The starting design was a 67-residue minibinder, modelled against tRNA-guanine transglycosylase from Pseudomonadota. Every structure and binding outcome here was computed, not measured.

Starting binder: MSLFDAAAAGAAVELVARPSPDPDVVRVEFRVRVSPDEVLVLSGTLVPLPDDGRAIVRLTPRRVRRR

Target: MKFELDTTDGRARRGRLVFERGVVETPAFMPVGTYGTVKGMTPEEVEATGAQIILGNTFHLWLRPGQEIMKLHGDLHDFMQWKGPILTDSGGFQVFSLGDIRKITEQGVHFRNPINGDPIFLDPEKSMEIQYDLGSDIVMIFDECTPYPADWDYAKRSMEMSLRWAKRSRDRFDSLGNKKCAVRHYSG

Predicted complex (target, then binder):
């Protein structure tokens, strides 16, 4: 990804993002793709609106259709027939909004699958693995959303954990990208 | 409120990319109109990933009234 400043604006307050999959001239409207589609639109109709980037929902795509089916298609670009850039969220916003029905630990978040009620667990590593399998051009860090209002001690602990989760997120995503290891069998 | 909660309510999501004092990163904002008088702004830093062509972002939500 490369950033280019737009010098045609006399205030120079914006720019564009350059990806291998396409260019995003900002300010840019972002259609929301839920369950691998933009509601009420074909991929051709989405392109016809001038859309340059789509927002994918990591939490929903993880639960349905899931990573196994997604990989059978290739990635989210293949699944939804969208060739341009995709941004995915981490899934954290949906999980933290569950309130009393979720449990936060240092390792991650325990909660119930809203579709079937099964106990499930989401953490920085899993969020990065899902987004890697989706093929996102912009990947979002998994961190804790601090509840409001919060006392200072809780807010501090939440912020410190979010920094540790940001490091776990970055470390896991980097390791997924570096798994292209050439194994040479020379003496064998 | 998340981007997806706001979007499910029929809100438009707008991405803005701006230069940062640190030339290795990009400042980004996601602007979500949650009511006629209110815009939710999620601000963050977009970091290009070397040799990958992708980027990673961390967002911090804040609420800003429309002027």
């Amino acid at each position: 990804m490369k950033f280019e400043l737009d010098t045609t604006d006399g205030r120079a307050r914006r720019g564009r993002l350059v990806f291998e999959r396409g260019v995003v001239e900002t300010p840019a409207f972002m259609p929301v793709g839920t369950y691998g589609t933009v509601k009420g639109m074909t991929p051709e109709e989405v392109e016809a609106t001038g859309a340059q980037i789509i927002l994918g929902n990591t939490f929903h795509l993880w639960l349905r259709p899931g990573q196994e089916i997604m990989k059978l298609h290739g990635d989210l670009h293949d699944f939804m027939q969208w060739k341009g850039p995709i941004l995915t969220d981490s899934g954290g916003f949906q999980v933290f909004s569950l309130g009393d029905i979720r449990k936060i630990t240092e390792q991650g978040v325990h909660f119930r699958n809203p579709i079937n009620g099964d106990p499930i667990f989401l953490d920085p590593e899993k969020s990065m693995e899902i987004q890697y399998d989706l093929g996102s051009d912009i990947v979002m860090i998994f961190d804790e959303c601090t509840p409001y209002p919060a006392d200072w001690d809780y807010a501090k602990r939440s912020m410190e954990m979010s920094l540790r989760w940001a490091k776990r997120s970055r470390d896991r995503f980097d390791s997924l990208g570096n798994k292209k290891c050439a194994v040479r069998h020379y003496s064998g | 409120m998340s981007l997806f909660d706001a979007a499910a309510a029929g809100a438009a999501v707008e991405l803005v990319a701006r230069p940062s004092p640190d030339p290795d990163v990009v400042r980004v904002e996601f602007r979500v109109r949650v009511s006629p008088d209110e815009v939710l702004v999620l601000s963050g830093t977009l970091v290009p990933l070397p040799d990958d062509g992708r980027a990673i972002v961390r967002l911090t939500p804040r609420r800003v009234r429309r002027r």

The binder's first strand paired with the backbone at target G15, A28 and M30, and its fourth with target D137, V139 and I141. Its helix lay against target V32, L55 and N57, and a loop reached target F173. This design was the first baseline.

We begin with D5L+A17V+F30L+L46F. D5 had grazed target S97, A17 had hydrogen-bonded to target G15 and T26, F30 had touched target M30 and L87, and L46 target M1, L17 and I138. The prediction was unfavorable. V17 lost the hydrogen bonds, L30 kept only target L87, and F46 only target M1, suggesting a poorer fit.

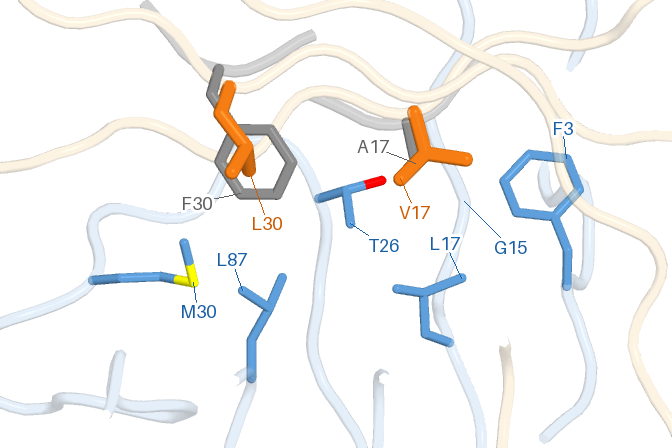
A17V and F30L near target G15, T26, M30 and L87, with old side chains gray, new ones orange and target residues blue. Each close-up shows one of several predicted models, with close polar atoms joined by dashes; the text follows the consensus of the predictions, so the two can differ.

In A7F+L15V+L46F+R54I, A7 had touched target V32, L15 target T26 and M30, L46 the same hydrophobic patch, and R54 target Y132, G135, S136 and F173. The modelled association deteriorated sharply. F7 added target L55, but V15 lost target T26, I54 moved to target M1, F19 and V139, and binder A17 lost its hydrogen bonds. The binder had apparently shifted.

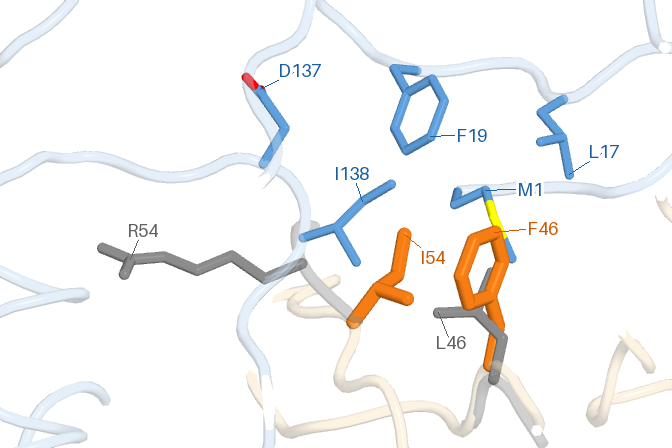
R54I and L46F near target M1, L17, F19 and I138, with the old binder laid onto the new pose.

Next came F4Y+P48E+L49Y+V57F. F4 had rested on target V32 and N57, P48 on target M1, L49 on target F173, and V57 on target I138 and M140. These mutations were predicted to reduce affinity. Y4 gained a hydrogen bond to target T34, and Y49 to target R170 and D174, yet F57 lost target I138 and binder V13 lost packing against target M30. Perhaps the polar gains could not offset the lost packing.

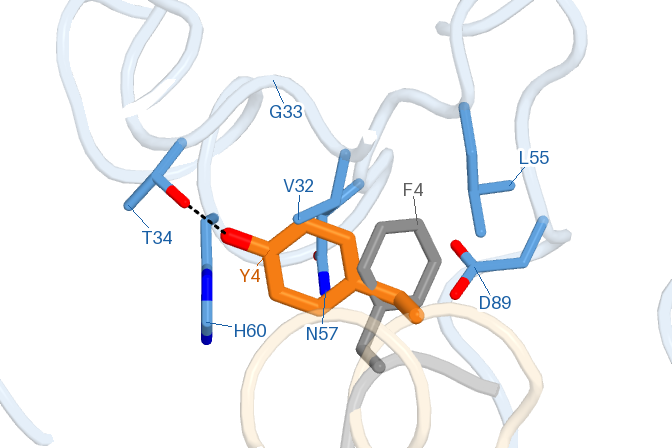
F4Y near target V32, T34, N57 and H60.

L3F+F4K+P48W+G53V replaced residues touching target L55 (L3), V32 and N57 (F4), and M1 (P48 and G53). This mutant was expected to bind far less avidly than the baseline. F3 left target L55, K4 turned to target F93, and V53 lost the backbone bond to target M1. The helix had probably slipped from its seat.

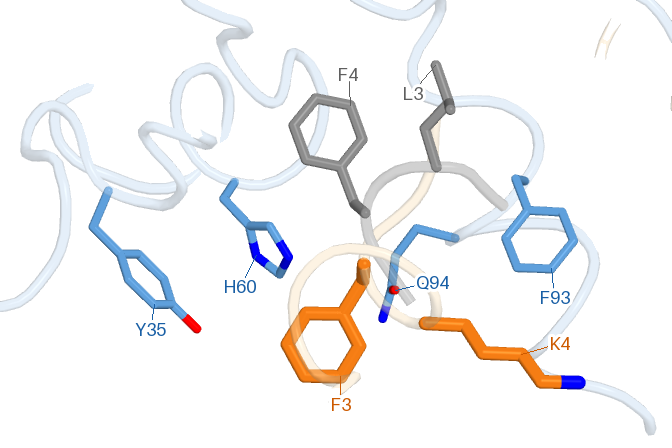
F4K and L3F near target H60, F93 and Q94, with the old binder laid onto the new pose.

In D52Q+R54Q+A55V+V57I, D52 had skimmed target F173, R54 had bonded to the backbone of target S136, and A55 and V57 had paired with the target strand. The computed effect was unfavorable. V55 and I57 kept the pairing, but Q54 lost target Y132, G135 and S136, possibly for want of arginine's reach.

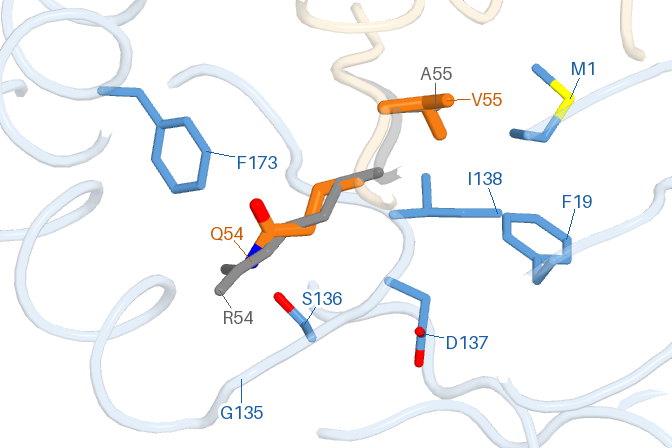
R54Q and A55V near target S136, D137, I138 and F173.

V57L changed only the fourth-strand residue lying against target I138 and M140. The predicted association improved, and this became the baseline. L57 kept the same neighbors and backbone bonds, so the contacts do not explain the gain; leucine may simply have filled the hydrophobic space better.

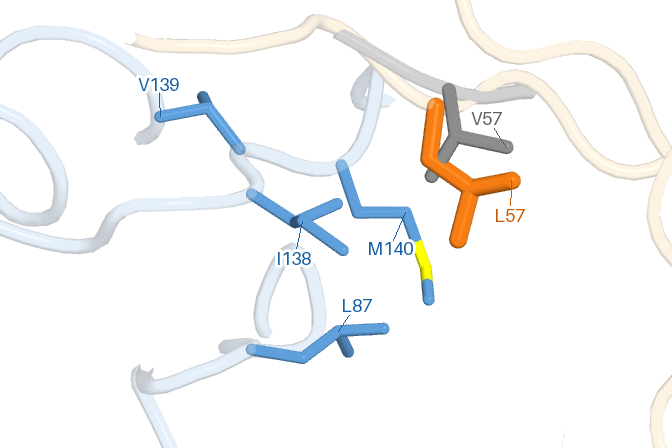
V57L near target L87, I138, V139 and M140.

Then came F4V+A8E+D52G+G53D. F4 had covered target V32, T34, G56 and N57, A8 had brushed target V32, D52 had skimmed target F173, and G53 had bonded to target M1. The set was predicted to boost affinity, and all its mutations were carried forward. V4 sat against target G56, N57 and D89, while E8 hydrogen-bonded to target T34 and N57. G52 and D53 both bonded to the backbone of target M1, although D53 lay near acidic target E20 and D137. The smaller valine may have made room for the glutamate, but no mutation was isolated.

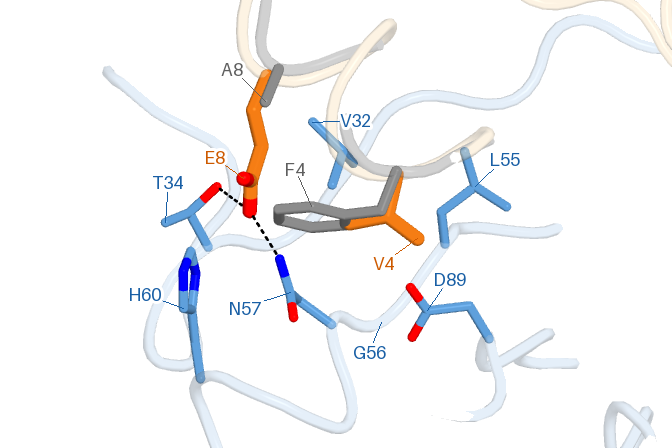
F4V and A8E near target V32, T34, N57 and D89.

In V4Y+I56W+L57I+R58M, V4 had touched target G56, N57 and D89, I56 target I141 and R170, L57 target I138 and M140, and R58 target I141. The mutant was expected to bind much less avidly than the baseline. The strand contacts persisted, but Y4 bonded to target T34 while binder E8 lost target V32 and N57. Tyrosine may have crowded the glutamate.

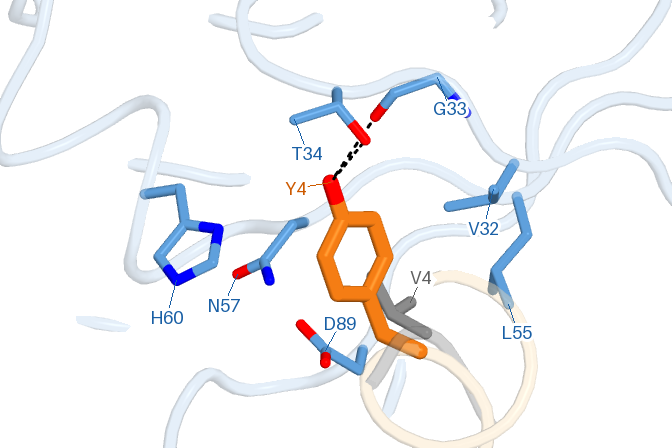
V4Y near target V32, T34, N57 and H60.

V47T altered a third-strand residue that only grazed target M1. It had essentially no predicted effect, and the baseline stayed. T47 merely brushed target R170, so the position probably contributed little.

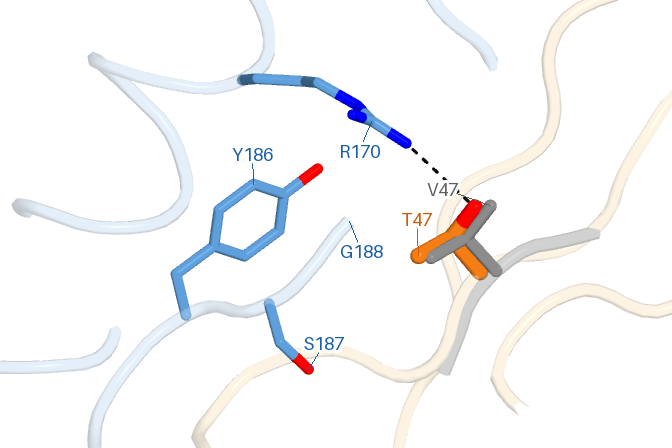
V47T near target R170, Y186 and S187.

In E8R+A55I+L57Q+R63K, E8 had bonded to target T34 and N57, A55 and L57 had paired with the target strand, and R63 had touched target Y148. The modelled association deteriorated greatly. R8 lost its hydrogen bonds, K63 made no lasting contact, and neither I55 nor Q57 kept the pairing. Polar glutamine likely suited the hydrophobic site poorly, though the blame could be shared.

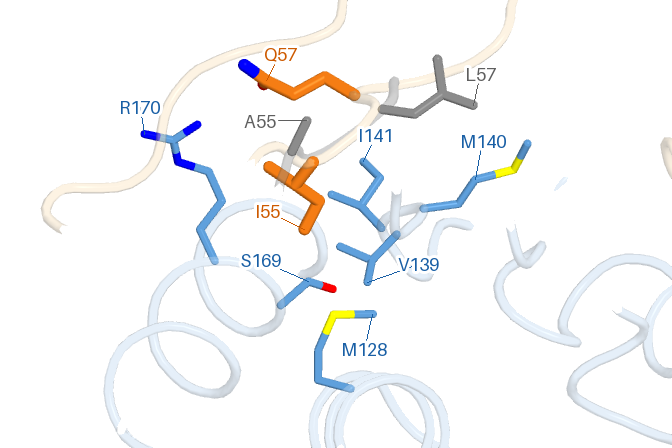
A55I and L57Q near target V139, M140 and I141, with the old binder laid onto the new pose.

D53S replaced the aspartate that bonded to target M1 and E20 while sitting near negative charges. It was predicted to leave affinity about the same, and was not kept. S53 made only faint contact with target M1; relief of repulsion may have balanced the lost bonds.

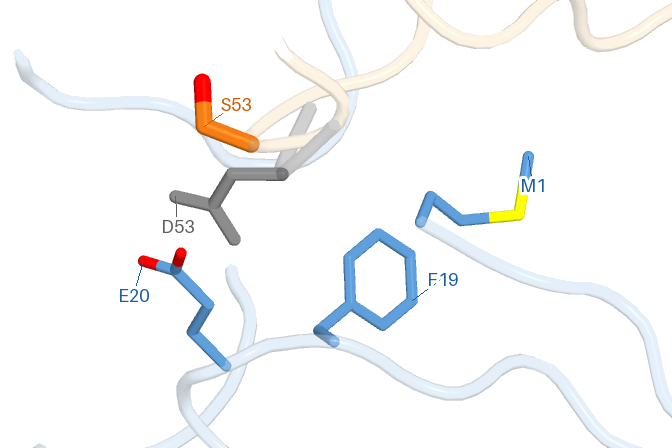
D53S near target M1, F19 and E20.

In A7D+R54P+A55N+L57A, A7 had touched target V32, R54 target Y132, D137 and F173, A55 target M1, and L57 target I138 and M140. The expectation was far less avid binding than the baseline's. D7 bonded to target T34 and the strand pairing survived, but P54 kept only target F173 and A57 lost target I138. Backbone bonds were apparently not enough without side-chain packing.

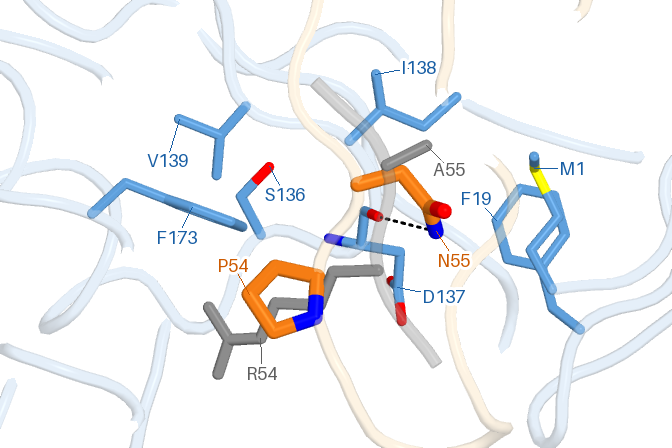
A55N and R54P near target M1, D137, V139 and F173.

S2R+A7E+L15S+R54V changed residues touching target F93 (S2), V32 (A7), T26 and M30 (L15), and Y132, D137 and F173 (R54). The prediction was strongly unfavorable. The binder could not be placed reliably, so no new contacts could be read. Polar side chains at hydrophobic sites were one plausible cause.

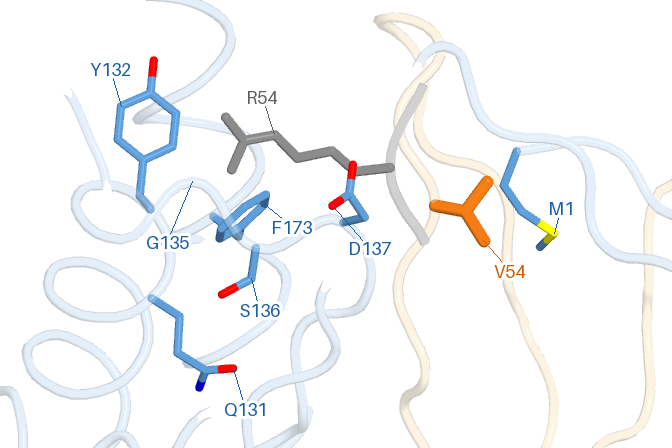
R54V near target Y132, D137 and F173, with the mutant laid onto the earlier design's pose.

D5E lengthened a helix residue that hydrogen-bonded to target Q94. The computed association held, and the baseline stayed. E5 lay against target F93 and Q94 without that bond, perhaps an even trade.

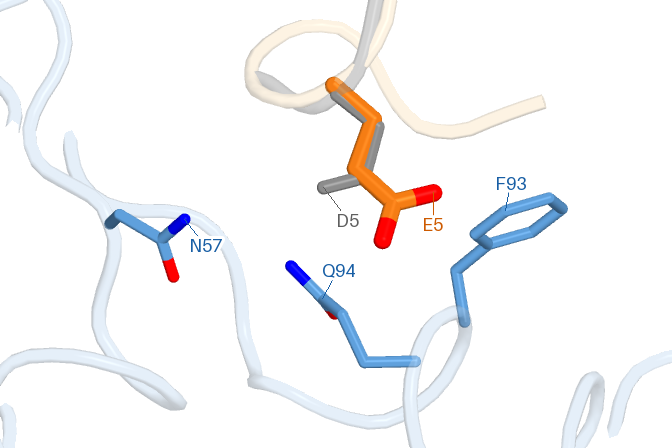
D5E near target N57, F93 and Q94.

In L3P+R31H+L49A+P61D, L3 had grazed target L55 and M140, L49 had touched target F173, and R31 and P61 had no stable partners. The set was predicted to boost affinity and became the baseline. The mutated positions kept much the same contacts, while binder V4 gained target L55 and binder L57 lost target I138. These small shifts did not explain the improvement.

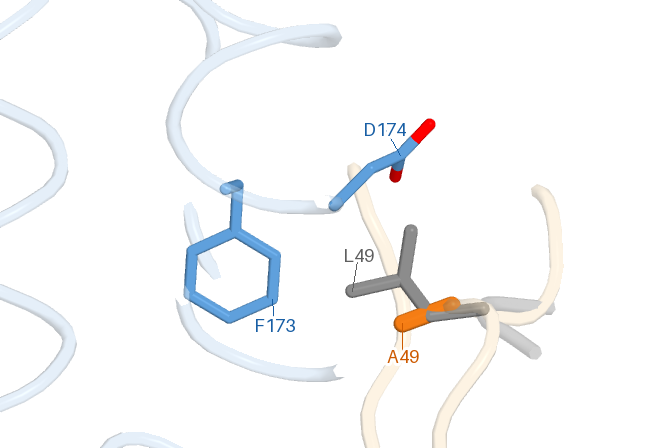
L49A near target F173 and D174.

That mutant was the best overall, combining V57L, F4V+A8E+D52G+G53D and L3P+R31H+L49A+P61D. Its interface was modelled with confidence, and it was predicted to bind far better than the start.

Final binder: MSPVDAAEAGAAVELVARPSPDPDVVRVEFHVRVSPDEVLVLSGTLVPAPDGDRAILRLTDRRVRRR

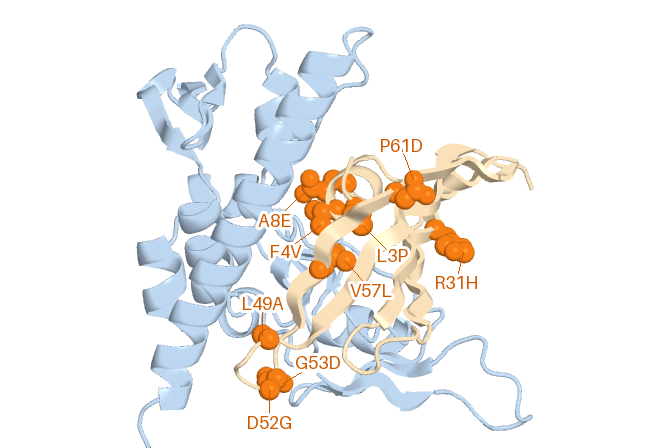
The whole final complex, with the target pale blue, the binder pale orange and side chains that differ from the start as orange spheres.

So what does this target want? The predictions favor backbone pairing on both sides: binder V13, L15 and A17 along target M30, A28 and G15, and binder A55 and L57 along target D137, V139 and I141. They favor small side chains at binder 17 and 55, hydrophobic ones at 15, 30 and 46, and leucine at 57 against target M140, the only gain traced to a single mutation. On the helix, they favor compact V4 beside E8, which hydrogen-bonds to target N57. In the loop they favor R54, reaching target Y132 and F173; every mutant replacing it fared worse, though always alongside other mutations. Binder 5, 47 and 53 tolerated the modest changes tried singly. With the same caution about combined mutations, the predictions argue against tyrosine at binder 4, polar residues at 15 or 57, and new hydrogen bonds gained at the expense of packing.